The target is a bacterial CheC-like protein domain-containing protein.

Target sequence: MDTKAGQILERIAVTSLEKCVAKLSRISAGKWSVADARVSCRSMEEAIRDHAAHRGTGAAVYFDVKGEYPFTSMVIFRPEDIDTISRGFMGFSFSKLPSLNQAQELLLSELGNIILNALISSLSNTLKQSFLPTAPKCVQGETQYLLEALWTAVGRSGRHSLVTVTLDLQCDRTVTRSEVIALIPESMEKALVAAEVEGENK

Starting minibinder: MTPEEYAREAVREAFLYVVRMLRVYLENGDKENARRLRRWVEENERGLRELVRGNRELEEVLSLFLRKARKIAEAMSQ

Co-folded model of the target and the binder:
């Protein structure tokens, strides 16, 4: 991945998510902020290997994006963070309410959808292109296997860069980590760089 | 489906609605959407509370969901 494209994506992620998180804080039990946001580029094999070390059931919220630059994206929530996310938003943990075990999945699905749409809206504005997301899907499982399923669905021989935005979201005194993973086509990378160069020359 | 299963499903659907209104708040919350959410709470609260009567866990969860819905509606009105 082009280093300049990565810097552009990082800027987009920070800006779009800070606004989203501020609005979420107004209706949450805890106060949310973006503690850190980092962009990295790894091979899919490296990403899968890194997630193999995380034991337990995590969650992924994903959808396909149609348009001039089609891609697939997901938000991954680590097993250890899900309870804190639920408490931060609702004021309680769904893991303590066995009669509503699926309610946590629904919350995570909507939170992941909110995160992805904030990023997509910023990309749309930057590239002057419509992005048409499909309905989000939430699946629970070991994150290693969720990533393997994503890679299989996209096709292993495609020319894509795997871009990871690591988000450290602070809720009160606890920091949670989520990853936004996108399989970005080369054409989109080039378009991001071109848009930045044009803006600099104005 | 047992009465308890019906109550759990009804509370799940209410939760789904409330969480989806979160997206409305973030994208295009306005006074009309706020009124729709408040009306939904007014029209459904009694029936939902009756469905969960006797189940303390569901009663507590429902009360939290309804409070969240009102908070979202209030935020949309501003």
């Amino acid at each position: 991945m082009d280093t300049k494209a990565g810097q552009i994506l990082e800027r987009i992620a920070v800006t779009s998510l800070e606004k989203c998180v501020a609005k979420l804080s107004r209706i949450s039990a805890g106060k949310w902020s973006v503690a850190d946001a980092r962009v990295s580029c790894r091979s899919m094999e490296e990403a899968i290997r890194d997630h193999a070390a995380h034991r337990g059931t995590g969650a992924a919220v994903y959808f396909d994006v149609k348009g001039e630059y089609p891609f697939t994206s997901m938000v991954i929530f680590r097993p250890e963070d899900i309870d804190t996310i639920s408490r931060g938003f609702m004021g309680f943990s769904f893991s303590k309410l066995p009669s509503l075990n699926q309610a946590q999945e629904l919350l995570l699905s909507e939170l992941g959808n909110i995160i992805l749409n904030a990023l997509i809206s910023s990309l749309s504005n930057t590239l002057k292109q419509s992005f048409l997301p499909t309905a989000p899907k939430c699946v629970q499982g070991e994150t290693q296997y969720l990533l393997e399923a994503l890679w299989t669905a996209v096709g292993r021989s495609g020319r894509h860069s795997l871009v990871t935005v690591t988000l450290d979201l602070q809720c009160d005194r606890t920091v949670t980590r989520s990853e936004v993973i996108a399989l970005i086509p080369e054409s989109m990378e080039k378009a991001l760089v071109a848009a930045e160069v044009e803006g600099e020359n104005k | 489906m047992t009465p308890e299963e019906y109550a759990r499903e009804a509370v799940r659907e209410a939760f789904l609605y409330v969480v989806r209104m979160l997206r409305v708040y973030l994208e295009n919350g306005d006074k009309e959407n706020a009124r729709r959410l408040r009306r939904w709470v007014e029209e459904n609260e009694r029936g939902l509370r009756e469905l969960v009567r006797g189940n303390r866990e569901l009663e507590e969860v429902l009360s939290l969901f309804l409070r969240k819905a009102r908070k979202i509606a209030e935020a949309m009105s501003q």

Every structure and every effect on binding described here comes from a computer prediction, and none from a measurement.

We begin with Leu26Tyr, in the binder's first helix, where the leucine lies against the target's Lys23, Leu24 and Ile114 and hydrogen bonds to Lys23 through its own backbone. The mutant comes out far ahead in the prediction. Tyrosine keeps that bond and the contacts with Lys23 and Ile114, and it touches the target's Cys20 in place of Leu24. Its long, flat ring probably covers this helical surface better than leucine can. This becomes the best design so far.

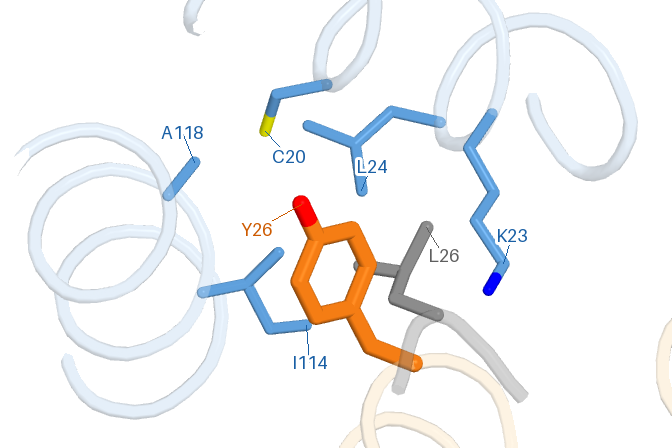
Leu26Tyr beside the target's Cys20, Lys23, Leu24 and Ile114, with the old side chain gray, the new one orange and target residues blue. These views use one predicted model apiece and draw its polar contacts as dashes; some don't hold up in repeat predictions, and the text doesn't count them.

Over in the binder's third helix, Leu64His replaces a leucine that rests on the target's Phe92. The predicted effect is negative. Histidine still meets Phe92, and a few contacts appear elsewhere, while binder Leu22 loses the target's Phe89. A fairly polar ring is likely a poorer partner for phenylalanine than leucine is, and we keep the leucine.

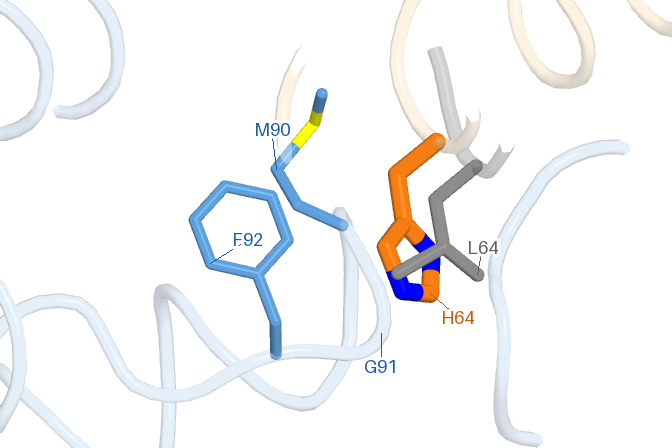
Leu64His with the target's Met90, Gly91 and Phe92.

Leu64Met offers the target's Phe92 a methionine in place of that same leucine. The calculation finds little to choose between them. Methionine holds the Phe92 contact, and binder Arg8 picks up a hydrogen bond to the target's Ser99 without evident benefit. One greasy side chain seems to do about as well as the other, so Leu64 stays.

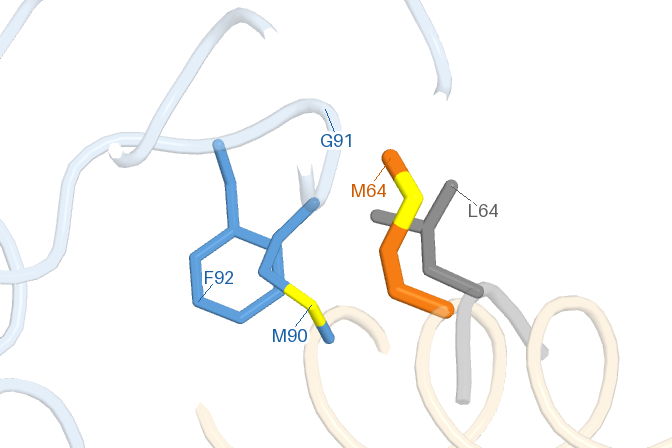
Leu64Met next to Met90, Gly91 and Phe92 of the target.

Now take two changes together, Phe15Met + Lys68Leu. Phe15, in the first helix, touches the target's Phe94 and Ala103. Lys68, in the third, leans on the target's Met90 and hydrogen bonds to the backbone of its Ile27 and Phe89. The pair is favored by the calculation. Met15 retains the old partners and adds the target's Leu100, while Leu68 gives up the hydrogen bonds and sits against Ile27 and Met90. Added hydrophobic contact may outweigh the lost bonds, but we cannot say which change deserves the credit. Both are carried forward.

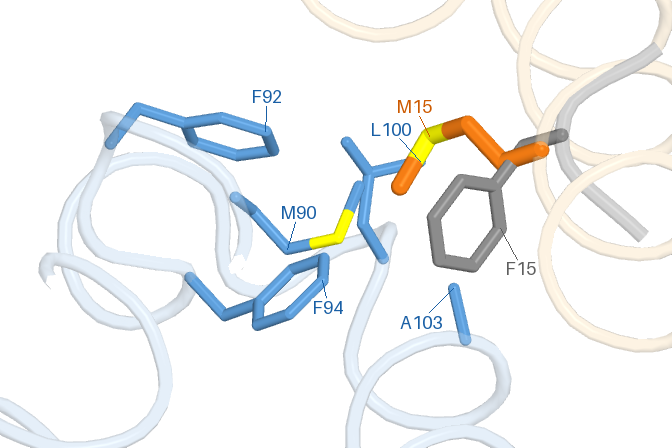
Phe15Met among the target's Met90, Phe92, Phe94, Leu100 and Ala103.

Val19Asn alters a first-helix valine that nestles against the target's Leu106, Leu107 and Glu110. This mutant falls far behind in the prediction. The binder can no longer be placed reliably on the target, so there are no new contacts to describe. Presumably an amide is costly to bury beside leucines, whose side chains cannot replace the hydrogen bonds it makes with water. We keep Val19.

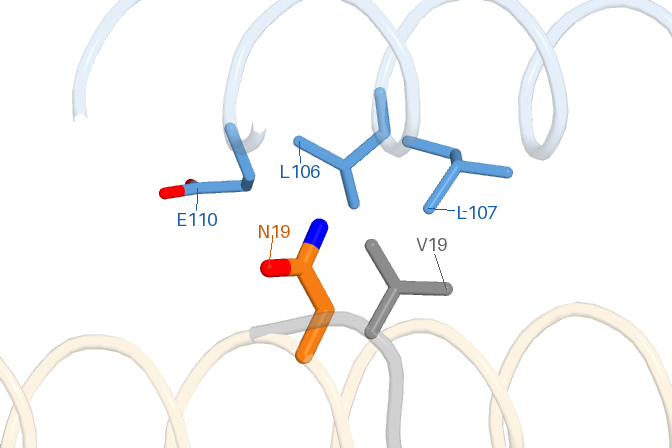
Val19Asn, laid onto the earlier design's pose, with the target's Leu106, Leu107 and Glu110.

With Leu68Ser we return to the binder leucine that touches the target's Ile27 and Met90. The calculation strongly disfavors it. Serine makes a hydrogen bond to the backbone of Met90 but loses the leucine's packing, and binder Leu22 parts from the target's Phe89. This suggests that nonpolar bulk is worth more here than a hydrogen bond. Leu68 remains.

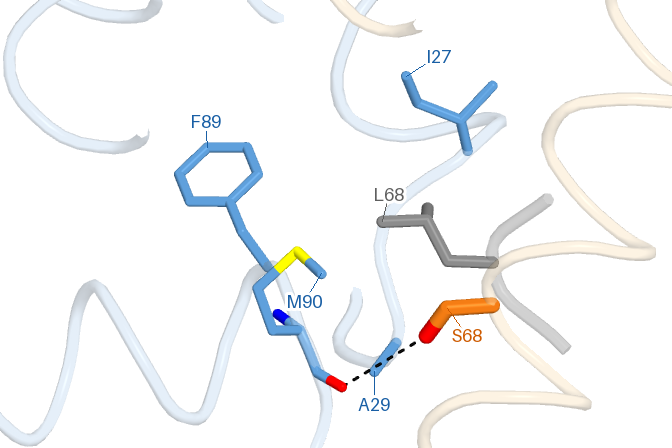
Leu68Ser near the target's Ile27, Ala29, Phe89 and Met90.

Leu16Ile + Lys71Met involves the first and third helices. Leu16 contacts the target's Ala103 and Leu106, while Lys71 lies along the target's Ile27 and hydrogen bonds to the backbone of its Ser28. The predicted effect is large and negative, and no trustworthy arrangement of the complex emerges. Isoleucine branches close to the backbone and may fit poorly, and methionine cannot donate lysine's hydrogen bond. Either change could be responsible, and neither is kept.

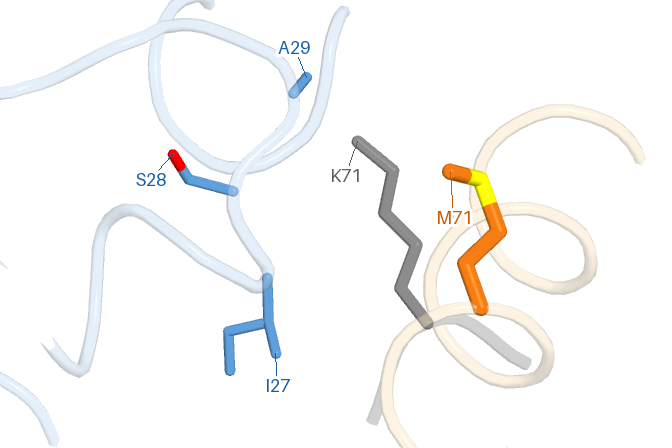
Lys71Met, superimposed on the earlier design's pose, with the target's Ile27, Ser28 and Ala29.

Next is Tyr25Thr, in the first helix. This tyrosine lies across the target's Lys23 and Ile27 and hydrogen bonds to the Lys23 backbone. In the prediction, the mutant trails by a wide margin. Threonine finds no lasting contact with the target, and the binder takes up a different pose. Although threonine also has a hydroxyl, it probably lacks the reach and broad surface to anchor this part of the helix. Tyr25 stays.

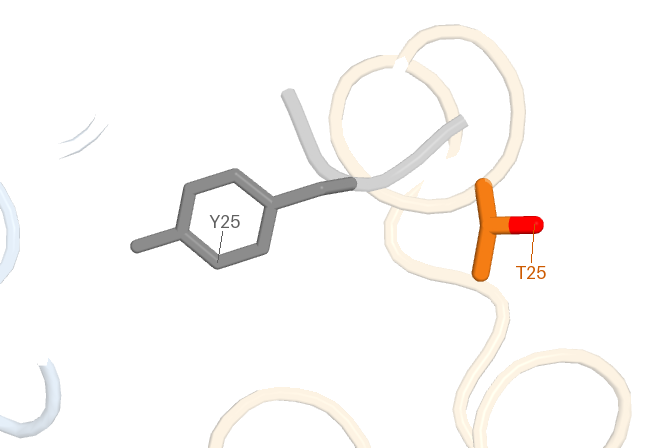
Tyr25Thr, with the old binder laid onto the new pose and no target residue near enough to draw.

Tyr26Leu puts the starting residue back where the binder's tyrosine now meets the target's Cys20, Lys23 and Ile114. It comes out behind in the prediction. Leucine again touches the target's Leu24 instead of Cys20, and among several adjustments elsewhere, binder Arg12 loses a hydrogen bond to the target's Gln102. The ring's apparent advantage therefore holds with Met15 and Leu68 present, and we retain it.

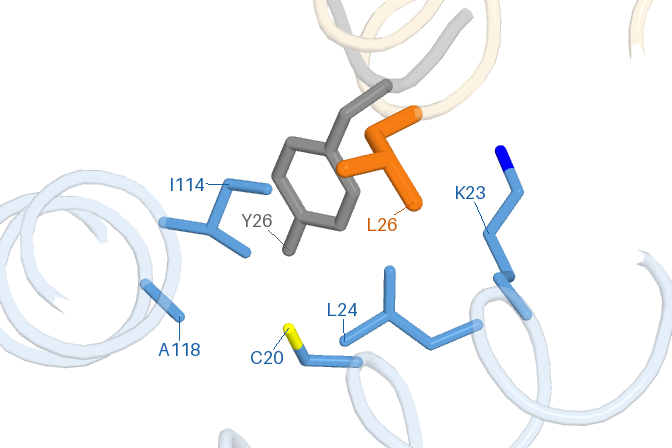
Tyr26Leu beside the target's Cys20, Lys23, Leu24 and Ile114.

Consider Met15Thr + Tyr25Gln, both in the first helix. Met15 reaches the target's Phe94, Leu100 and Ala103, and Tyr25 holds the target's Lys23 and Ile27. This combination is heavily disfavored by the calculation. Thr15 loses Leu100, Gln25 has no consistent partner, and the binder shifts. The damage resembles that of the earlier tyrosine replacement at position 25, though the smaller residue at 15 may contribute too. The best design so far is unchanged.

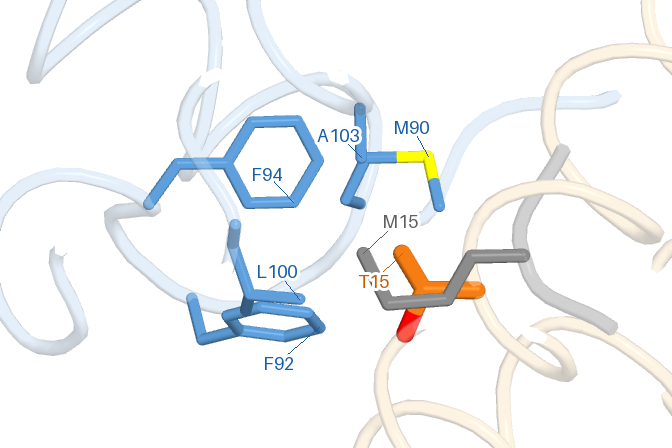
Met15Thr with the target's Phe92, Phe94, Leu100 and Ala103.

Lys71Thr changes only the third-helix lysine that touches the target's Ile27 and bonds to the backbone of its Ser28. Here the predicted effect is strongly negative. Threonine still contacts Ile27, but the hydrogen bond is gone and the pose moves. Lysine seems to do two jobs, packing with its carbon chain while its amino group reaches the target's backbone, and threonine is probably too short to do both. We keep Lys71.

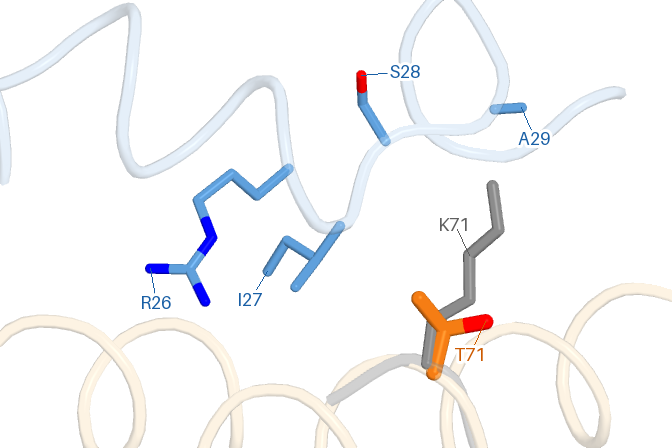
Lys71Thr alongside the target's Arg26, Ile27, Ser28 and Ala29.

Met15Leu exchanges the binder methionine that sits among the target's Phe94, Leu100 and Ala103. The calculation favors this mutant by a large margin. Leucine keeps those partners and adds the target's Phe92, while binder Val19 gains the target's Met90. Its compact, forked side chain likely fills this hydrophobic hollow more snugly, with less flexibility to give up than methionine. Leu15 joins Tyr26 and Leu68 in the best design so far.

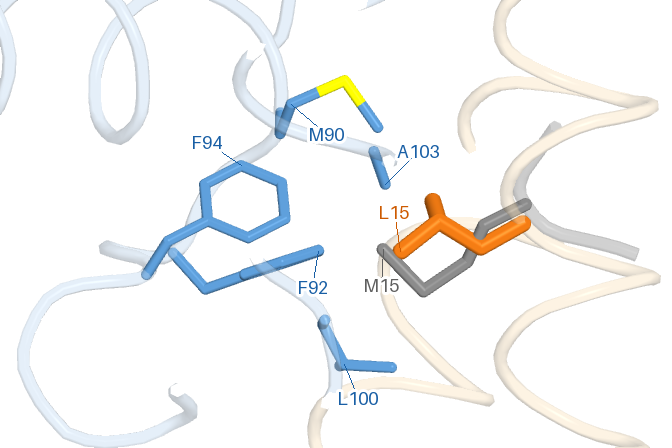
Met15Leu among the target's Met90, Phe92, Phe94, Leu100 and Ala103.

In Tyr26Val + Lys71Arg, we replace the tyrosine that covers the target's Cys20, Lys23 and Ile114 and the lysine that engages its Ile27 and Ser28. The prediction puts this pair far behind. Valine keeps the backbone hydrogen bond but packs only against the target's Leu24 and Ile114. Arginine stays on Ile27 and bonds to its backbone instead of Ser28's. Farther away, binder Leu15 loses the target's Phe92 and Phe94, which hints that the disturbance spreads along the interface. We cannot separate the two changes, and both are dropped.

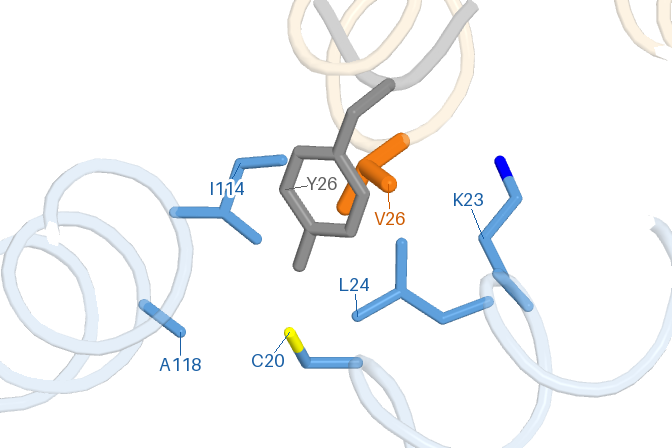
Tyr26Val near the target's Cys20, Lys23, Leu24 and Ile114.

Leu64Met now comes up with Leu15 and Leu68 in place, again replacing the leucine on the target's Phe92. The predicted effect is essentially neutral. Methionine touches the target's Gly91 as well as Phe92, but binder Val19 loses the target's Met90, and binder Gln78 loses its hydrogen bond to the target's Arg26. Gains and losses may simply cancel, and Leu64 is retained.

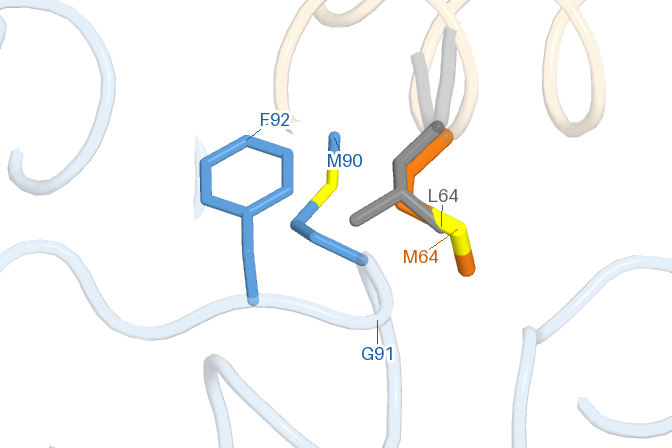
Leu64Met with the target's Met90, Gly91 and Phe92.

Leu15Val + Tyr25Val puts two valines into the first helix. Leu15 is surrounded by the target's Phe92, Phe94, Leu100 and Ala103, and Tyr25 rests on the target's Lys23 and Ile27. The mutant is sharply disfavored by the calculation, which cannot settle on a dependable placement for it. Valine is shorter than either residue and less suited to a helix, so both anchors may be weakened, though we have no contacts to confirm that. Neither change goes forward.

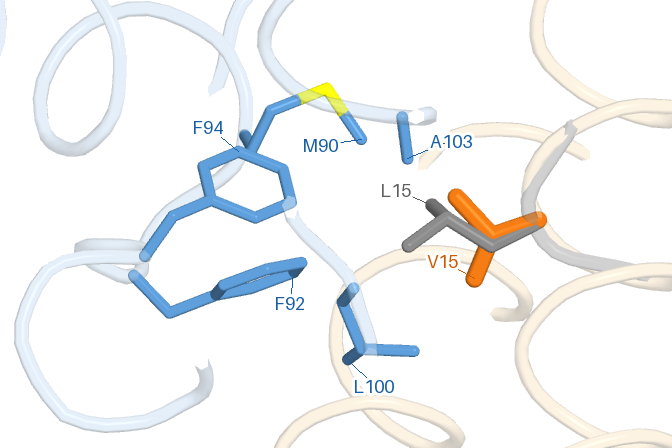
Leu15Val, overlaid on the earlier design's pose, with the target's Phe92, Phe94, Leu100 and Ala103.

Ile72Met swaps a third-helix isoleucine that touches the target's Ile27. It comes out about level in the prediction. Methionine makes the same contact, while binder Leu68 gains the target's Phe89 and binder Val19 loses the target's Met90. Either nonpolar side chain appears adequate, and Ile72 stays.

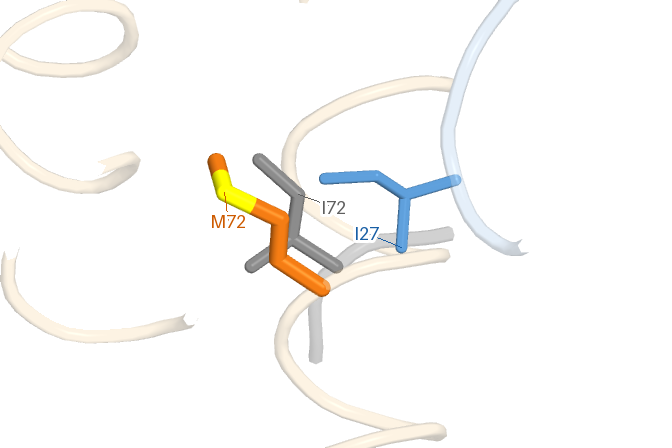
Ile72Met against the target's Ile27.

The best design overall carries Phe15Leu + Leu26Tyr + Lys68Leu. It comes out far ahead of the starting design in the prediction, with a confidently modelled interface.

Its sequence is: MTPEEYAREAVREALLYVVRMLRVYYENGDKENARRLRRWVEENERGLRELVRGNRELEEVLSLFLRLARKIAEAMSQ

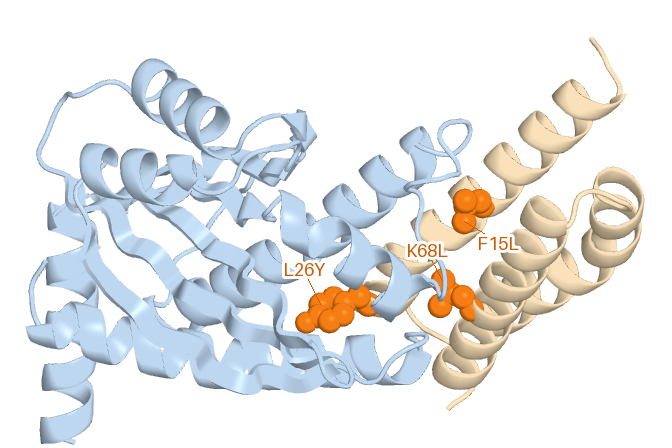
The whole final complex, with the target pale blue, the binder pale orange and the side chains that differ from the start as orange spheres.

So what does this target want from a binder? The predictions favor a largely hydrophobic face built from the first and third helices. On the first, leucine is the preferred residue tried at position 15, facing the target's Phe92, Phe94, Leu100 and Ala103, with nonpolar Leu16 and Val19 against the target's Leu106. Tyrosines are favored at 25 and 26, where their rings spread over the surface around the target's Lys23.

On the third helix, the predictions favor nonpolar bulk at 68, against the target's Ile27 and Met90, and a lysine at 71 that can reach the backbone of the target's Ser28. Positions 64 and 72 are more forgiving, since each accepts methionine in place of its branched hydrophobic residue.

The things to avoid, by these calculations, are polar replacements such as asparagine at 19, histidine at 64 or serine at 68, and shorter side chains at 25, 26 or 71. Hydrogen bonds to the target's backbone seem most useful when the same side chain also packs against the target, as the binder's Tyr25 and Lys71 do.